# Side-chain changes in an antibody Fv against a RelE/ParE family toxin

The target is a type II toxin-antitoxin system RelE/ParE family toxin from Phenylobacterium.

Target sequence: MSWEVRRTRRAEADLVDIWIYIAADSPAAAERVILKLEAAEGRLAEFPEMAPLREDLLPGVRAWAVGDYLIFYRVEPDAVEILRILHGARDLDDLIGG

Starting Fv, numbered sequentially along each chain: VH: EVQLQQSGAELVRAGSSVKMSCKASGYTFTDHFMNWVKQRPGQGLEWIGYIFPGSGDAKYNEKFKGKTTLTVDKSSSTAYMQLRSLTSEDSAVYFCARQGHYLGSEFMDYWGQGTTLTVSS VL: DIQMTQTTSSLSASLGDRVTISCRASQDTFDNLNWYQQKPDGTVSLLIYYTNKLQSGVPSRFSGSGSGTDYSLTISNLEQEDIATYFCQQEFSPPFTFGGGTKLEIK

Backbone model:
């Protein structure tokens, strides 16, 4: 049984921001990163509990790394809700601090 | 240290079923997928499927659907693979392999010693 | 399904040689490409994950490279213990498929 993938509006904006950042140098590289992130979301929908809980960051939130990016999500009864997609080196404070 | 101890060699008749085990130690069993991989004599490696012990959910290579059932017993940290309706094509070494994950990368980082299955007519 | 091809099934080399084993995927694996070593006794172990990351305990003479559909494993300064069969494997999309293997022998 697969869960539905739902993105918050903020997570959708995160993906756009990732694309814009990378595409400034290479639109092809940007597309490849987006496809990797989308494939990972599909895996999380099949196995919602595969990523570890990060209660140290946010209650009930799980984090899954894809290259330099982190997918933050929460498991709902019928969906995996993608909360944020952030660059681990440059954006992590944005989740914790802000 | 991570260890995967597989059950001993099996000699079984065609048409029967067999269930083999993979006992894990040295890590949190429910945090890692367990893969199963087939190797026929003189041939390469073939992914059968994997199971996530935390949920008990499994995903199978389409080739092995209907042939295989993957289960876990969380209390004993043991993964099981059942093969049914055995034929000579099922004679192989079967490995369990833990799914490692690091920064979103996935790989089979620890392997069991393999269980040899021989199917006789 | 992503098919993995290792066109060289058997390879002979001398001690101290530099050896390169190739692997080609039928479609982009997005760098989710691993290398495994199977010793003659049947033991399988991880060498390289995510194209070029060395597993803990693997000697630095092993290296991986590639992107997209074309990948390679390089062994510099070949040693006797490197007699094995080497498999590439993609882990981007199930079913997780392996190459046919490259058996390395020392002459």
């Amino acid at each position: 049984m697969s869960w539905e993938v739902r993105r918050t509006r903020r997570a959708e904006a995160d993906l756009v921001d990732i694309w814009i950042y990378i595409a400034a140098d290479s639109p092809a590289a940007a597309e490849r990163v987006i496809l990797k992130l989308e494939a990972a979301e599909g895996r999380l929908a099949e196995f919602p509990e595969m990523a570890p809980l990060r209660e140290d960051l946010l209650p009930g939130v799980r984090a899954w790394a894809v290259g330099d990016y982190l997918i933050f999500y929460r498991v709902e009864p019928d969906a995996v809700e993608i909360l944020r997609i952030l660059h681990g080196a440059r954006d992590l404070d944005d989740l914790i601090g802000g | 240290e991570v260890q995967l101890q597989q059950s001993g060699a099996e000699l079984v008749r065609a048409g029967s079923s067999v269930k083999m085990s993979c006992k894990a130690s040295g890590y949190t069993f429910t945090d890692h997928f367990m893969n199963w991989v087939k190797q026929r004599p003189g041939q390469g490696l073939e992914w059968i499927g994997y199971i996530f012990p935390g949920s008990g959910d499994a995903k199978y290579n389409e080739k092995f659907k209907g042939k295989t059932t993957l289960t876990v017993d969380k209390s004993s940290s043991t993964a099981y693979m059942q093969l049914r309706s055995l034929t000579s094509e099922d004679s192989a070494v079967y490995f369990c392999a833990r799914q490692g994950h690091y920064l979103g990368s996935e790989f089979m980082d620890y392997w069991g010693q393999g269980t040899t299955l021989t199917v006789s007519s | 399904d992503i098919q993995m091809t290792q066109t060289t099934s058997s390879l002979s080399a001398s001690l101290g040689d530099r050896v390169t084993i190739s692997c080609r995927a039928s479609q982009d694996t997005f760098d989710n490409l691993n290398w495994y070593q199977q010793k003659p006794d049947g033991t399988v172990s991880l060498l390289i994950y995510y194209t070029n990351k060395l597993q803990s305990g693997v000697p630095s003479r092993f290296s991986g490279s590639g992107s997209g559909t074309d990948y390679s494993l390089t062994i510099s300064n070949l040693e006797q213990e490197d007699i094995a069969t080497y498999f590439c494997q993609q882990e981007f999309s199930p079913p997780f498929t392996f190459g046919g293997g490259t058996k390395l022998e020392i002459k």

All structures and binding outcomes here are computed predictions, and none has been checked by experiment.

## Heavy Y50W

With heavy Y50W, the candidate is predicted to rank far below the starting design, which serves as the template. Heavy Tyr50, in CDR-H2, hydrogen-bonds to target Arg43 and rests against target Phe47. Tryptophan removes the hydroxyl and enlarges the ring, which may fit poorly between these residues. The candidate cannot be placed reliably on the target, so this remains an inference, and tyrosine stays.

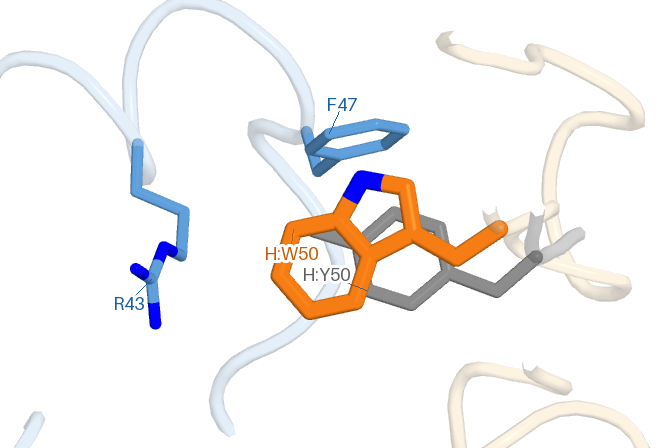
Heavy Y50W, with the old side chain in gray, the new one in orange, and target Arg43 and Phe47 in blue. In every panel, a dashed line is a polar contact in that particular model; the text follows the consensus of the predictions, so the two can differ.

## Heavy L103R

Once heavy L103R is introduced, the modelled interaction with the target strengthens. Heavy Leu103, in CDR-H3, only grazes target Gly67. Arginine hydrogen-bonds to the backbone of that glycine through both its main chain and its side chain, and forms a salt bridge with target Asp68. A long, positively charged residue appears to suit this polar, acidic loop better than a hydrocarbon does. The candidate becomes the template.

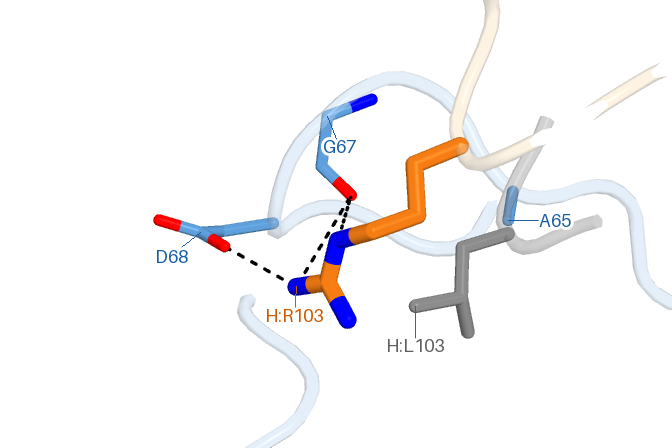
Heavy L103R beside target Ala65, Gly67 and Asp68.

## Heavy Y50V and G104S

The predicted effect of heavy Y50V with G104S is strongly affinity-reducing. In the template, heavy Tyr50 meets target Arg43 and Phe47, while heavy Gly104 in CDR-H3 shares a main-chain hydrogen bond with target Ala65. No dependable complex emerges for the candidate. Valine may be too short to replace the ring, and serine may restrict the loop, but the effects cannot be separated. Neither change is kept.

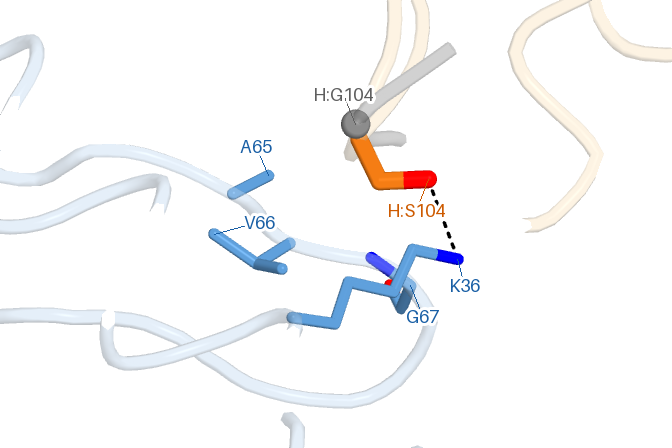
Heavy G104S with target Lys36, Ala65, Val66 and Gly67.

## Heavy D57W

Heavy D57W, within CDR-H2, is predicted to strongly disfavor binding. Heavy Asp57 lies against target Phe47. Although an indole might seem a natural partner for that ring, the candidate's position on the target is uncertain. Heavy Phe33, Tyr50 and Phe52 already gather around target Phe47, so there may be little room for more bulk. The template is unchanged.

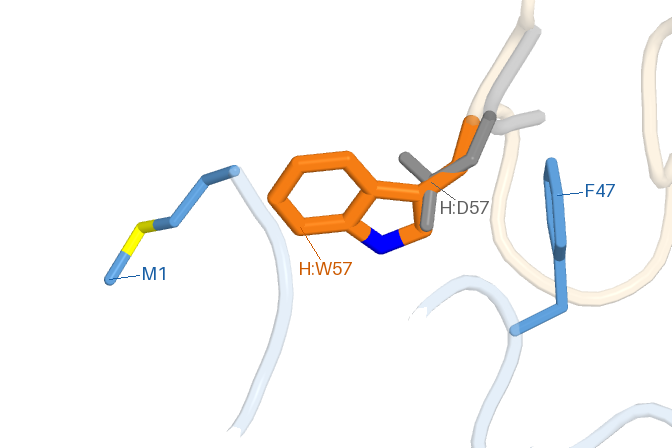
Heavy D57W with target Met1 and Phe47.

## Heavy D57W and A58T

With heavy D57W and A58T, the candidate is expected to bind far less well than the template. Heavy Asp57 contacts target Phe47, which the adjacent heavy Ala58 only brushes, and neither replacement can be located with confidence. The tryptophan fares badly alone and threonine does not rescue it, which says little about threonine itself. Both are discarded.

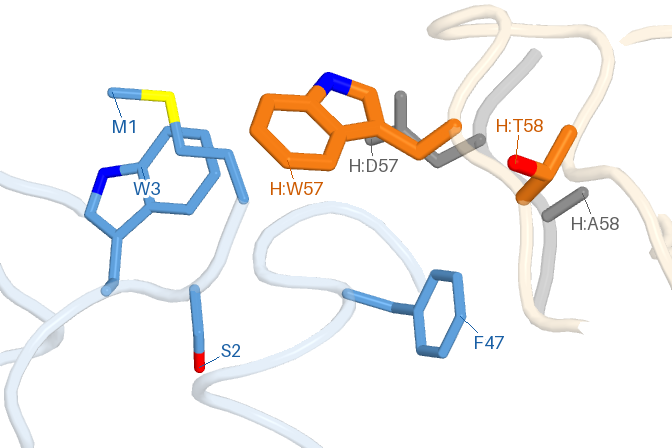
Heavy D57W and A58T with target Met1, Ser2, Trp3 and Phe47.

## Heavy F33Y and H101W

Once heavy F33Y and H101W are introduced, the computed interaction weakens sharply. Heavy Phe33 in CDR-H1 sits against target Phe47 and Met50, and heavy His101 in CDR-H3 against target Trp64. One change brings a hydroxyl to a nonpolar patch and the other enlarges a contacting ring. Either could disturb the fit, but there is no trustworthy bound structure to distinguish them. The template stands.

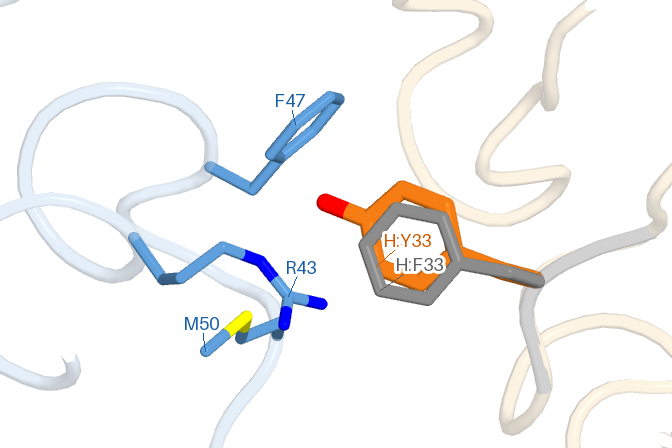
Heavy F33Y, laid onto the earlier design's pose, with target Arg43, Phe47 and Met50.

## Heavy R103P and G104L

Heavy R103P with G104L is classed as strongly affinity-reducing in the prediction. In the template, heavy Arg103 bonds to target Gly67 and Asp68, and heavy Gly104 to target Ala65. Proline has neither a positive charge nor a backbone amide hydrogen, and leucine lacks glycine's flexibility. The pair plausibly disrupts the backbone pairing, although the candidate's binding mode is unresolved. Neither is carried forward.

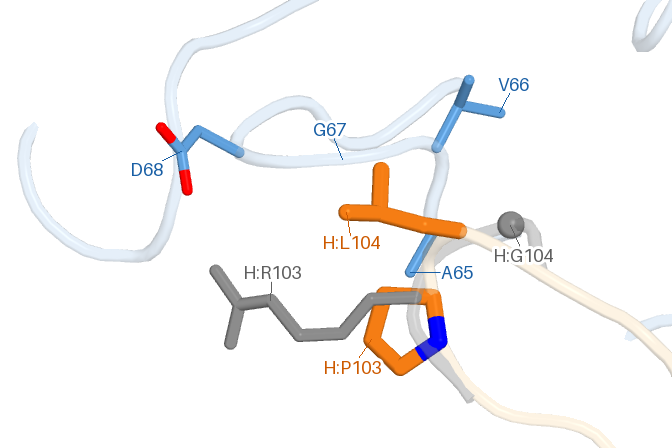
Heavy R103P and G104L with target Ala65, Val66, Gly67 and Asp68.

## Heavy F33M and light N32D

Heavy F33M and light N32D, within CDR-H1 and CDR-L1, together favor binding in the model. Methionine preserves the phenylalanine's contacts with target Phe47 and Met50 using a more flexible side chain. Light Asn32 has no persistent partner, whereas aspartate forms a salt bridge with target Lys36.

Contacts also shift in CDR-H3. Heavy His101 now touches target Ala65 and hydrogen-bonds to its backbone, and heavy Gly104 moves its main-chain bond from target Ala65 to Gly67. Heavy Arg103 loses its main-chain bond to target Gly67 and its salt bridge with Asp68. The new charge pair is a plausible source of the gain, but neither change is tested alone. Both enter the template.

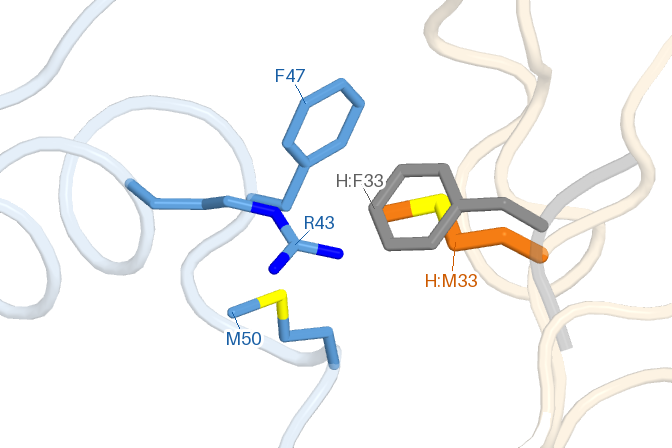
Heavy F33M with target Arg43, Phe47 and Met50.

## Heavy F52L

With heavy F52L, predicted binding falls far below that of the template. Leucine at this CDR-H2 position touches the same target residues as phenylalanine: Phe47, Glu49 and Met50. Elsewhere, however, heavy Lys59 loses its salt bridge with target Glu46, and heavy His101 loses its contacts with target Ala65. The broad, flat ring may seat the heavy chain in a way that leucine cannot, even with the same neighbors. Phenylalanine is retained.

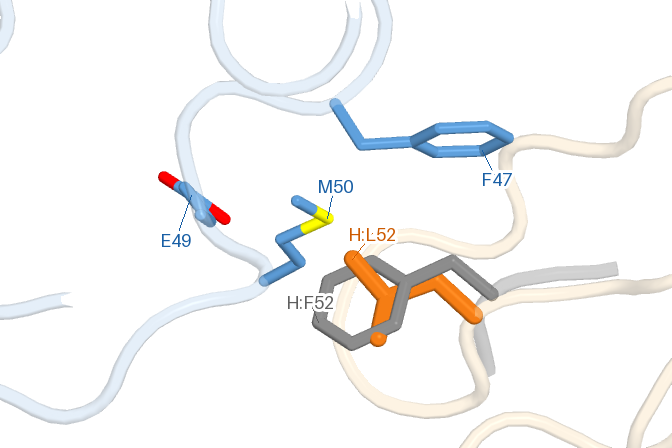
Heavy F52L with target Phe47, Glu49 and Met50.

## Heavy D57T and G104N

Once heavy D57T and G104N are introduced, the predicted interaction becomes much weaker. Threonine keeps the aspartate's contact with target Phe47. Asparagine leans on target Gly67 but lacks the main-chain hydrogen bond that glycine makes there. Packing is also lost between heavy His101 and target Ala65, and between heavy Glu106 and target Trp64. This suggests a disturbed CDR-H3, although threonine may contribute too. The pair is set aside.

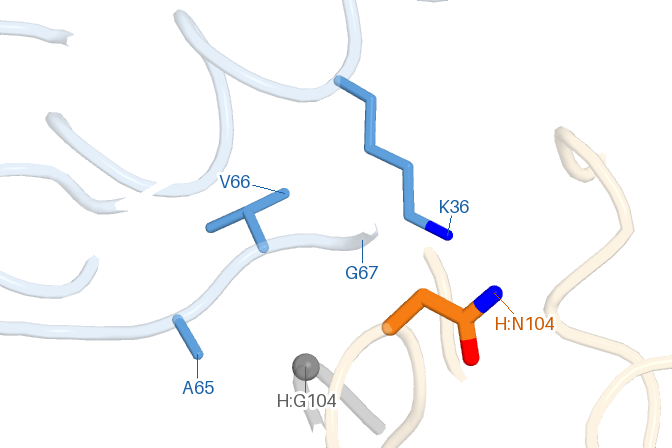
Heavy G104N with target Lys36, Ala65, Val66 and Gly67.

## Light F30G and Y50F

The computed effect of light F30G with Y50F is a large reduction in affinity. Light Phe30 in CDR-L1 lies across Arg32, Leu35 and Lys36 of a target helix, and its backbone hydrogen-bonds to the lysine. Glycine only skims target Arg32 and Lys36. Light Asp31 also loses its salt bridge with target Arg32, and light Phe92 its contact with target Ala39. Light position 50, in CDR-L2, has only marginal contact with target Lys36 before and after, so loss of the light Phe30 ring is the likelier cause. Neither change is adopted.

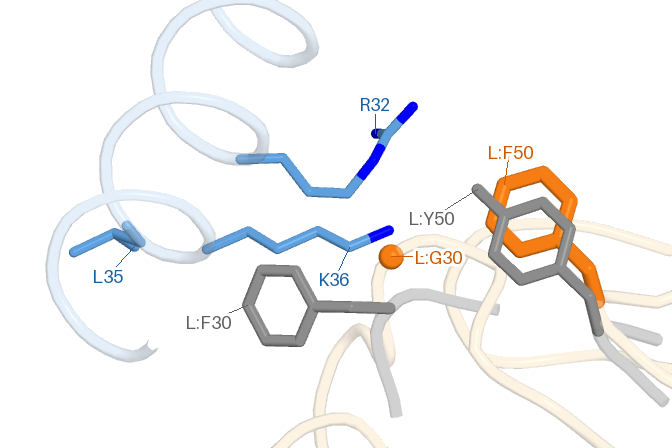
Light F30G and Y50F with target Arg32, Leu35 and Lys36.

## Heavy Y50F and light F30A

Heavy Y50F and light F30A, both within the binding region, are predicted to disfavor binding greatly. The first removes the hydroxyl from a tyrosine that hydrogen-bonds to target Arg43. The second removes the ring covering target Arg32, Leu35 and Lys36. The candidate finds no convincing placement, and blame cannot be assigned to either change. The template remains as it is.

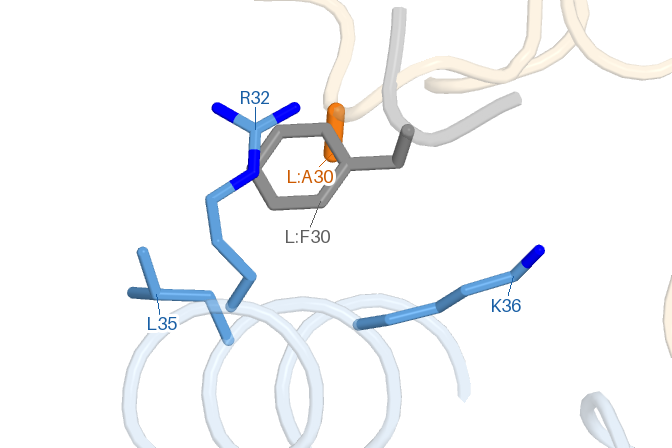
Light F30A with target Arg32, Leu35 and Lys36.

## Light D31P and Y50D

With light D31P and Y50D, the candidate ranks far below the template in predicted binding. Light Asp31 in CDR-L1 forms a salt bridge with target Arg32, while light Tyr50 hardly reaches target Lys36. Proline removes that charge pair and may distort the loop. The new aspartate could in principle pair with the lysine, but the complex is too uncertain to tell. Both changes are dropped.

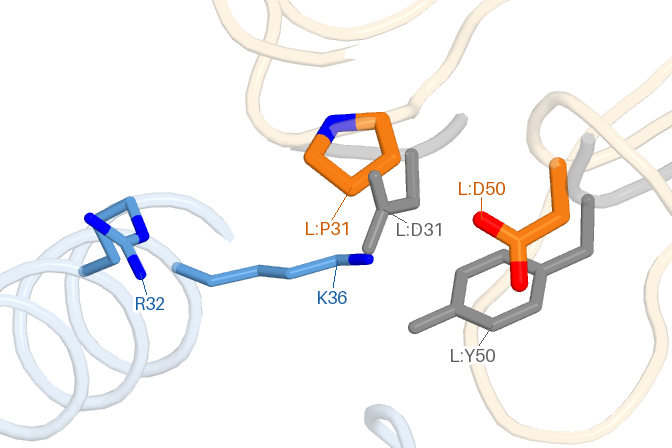
Light D31P and Y50D with target Arg32 and Lys36.

## Heavy F52M and light F30P

Once heavy F52M and light F30P are introduced, the modelled interaction weakens severely. The pair removes an aromatic ring from target Phe47, Glu49 and Met50, and another from target Arg32, Leu35 and Lys36. No reliable arrangement is obtained for the replacements. The result agrees with earlier losses at both positions, without showing which matters more. Both phenylalanines stay.

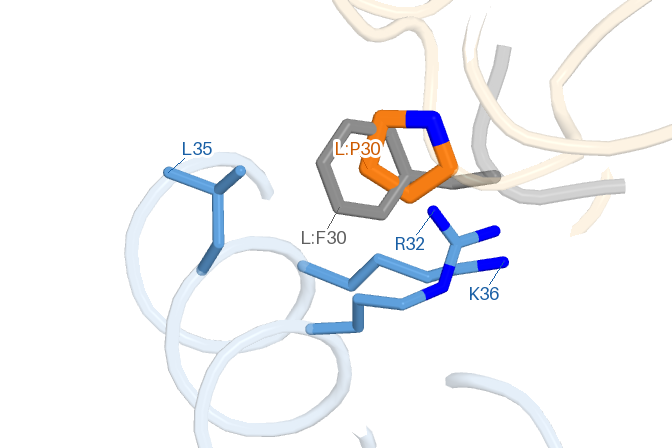
Light F30P with target Arg32, Leu35 and Lys36.

## Light E91T and P94W

Light E91T with P94W is predicted to be affinity-enhancing. Neither original CDR-L3 residue has a lasting contact with the target. Light Thr91 now hydrogen-bonds through its backbone to target Arg43, and light Trp94 lies against target Arg43, Glu46 and Phe47. Heavy Arg103 settles against target Gly67, regaining its main-chain bond there and its salt bridge with Asp68.

In exchange, heavy Tyr50 and His101 lose their hydrogen bonds to target Arg43 and Ala65, respectively, and heavy Lys59 loses its salt bridge with target Glu46. The added burial and restored loop contacts may outweigh these losses, though the gain belongs to the pair. Both changes are kept.

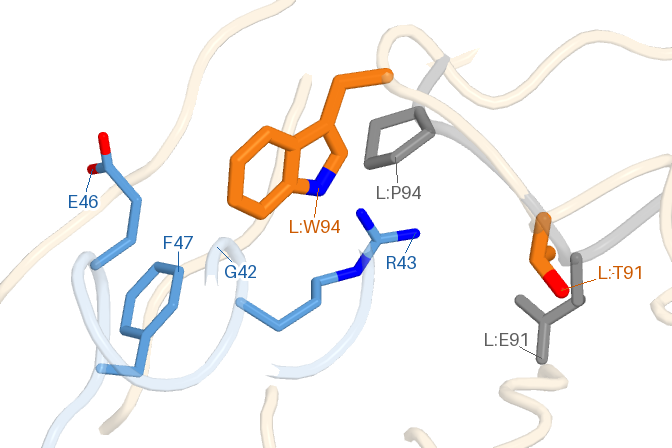
Light P94W and E91T with target Gly42, Arg43, Glu46 and Phe47.

## The resulting design and what the predictions favor

The best design carries heavy F33M and L103R with light N32D, E91T and P94W. It ranks far above the start in predicted binding, and its interface is modelled with confidence.

Final sequence: VH: EVQLQQSGAELVRAGSSVKMSCKASGYTFTDHMMNWVKQRPGQGLEWIGYIFPGSGDAKYNEKFKGKTTLTVDKSSSTAYMQLRSLTSEDSAVYFCARQGHYRGSEFMDYWGQGTTLTVSS VL: DIQMTQTTSSLSASLGDRVTISCRASQDTFDDLNWYQQKPDGTVSLLIYYTNKLQSGVPSRFSGSGSGTDYSLTISNLEQEDIATYFCQQTFSWPFTFGGGTKLEIK

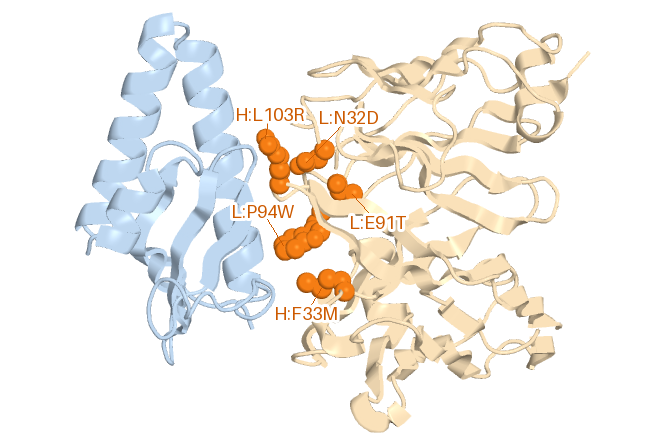
The whole final complex, with the target in pale blue, the binder in pale orange and side chains that differ from the start as orange spheres.

Around target Phe47 and Met50, the predictions favor closely fitted aromatic and nonpolar residues: heavy Met33, Tyr50 and Phe52, together with light Trp94. Tryptophan is accommodated at a previously unused position but is disfavored at heavy 50 and 57, which already touch the target. Leucine is a poor substitute for heavy Phe52.

Along the basic target helix, they favor an aromatic ring at light 30, supported by light Phe92 and by acidic side chains. Light Asp28 and Asp31 pair with target Arg32, light Asp32 with target Lys36, and heavy Glu106 with target Arg43, which also bonds to the CDR-L3 backbone.

From target Trp64 to Asp68, they favor a CDR-H3 that pairs backbone to backbone, with histidine at heavy 101, arginine at 103 and glycine at 104. Every candidate that replaces heavy Gly104 or light Phe30 fares far worse, as does every one that introduces proline into a contacting loop. Each also carries a second change, so the predictions argue against these substitutions without isolating their cost.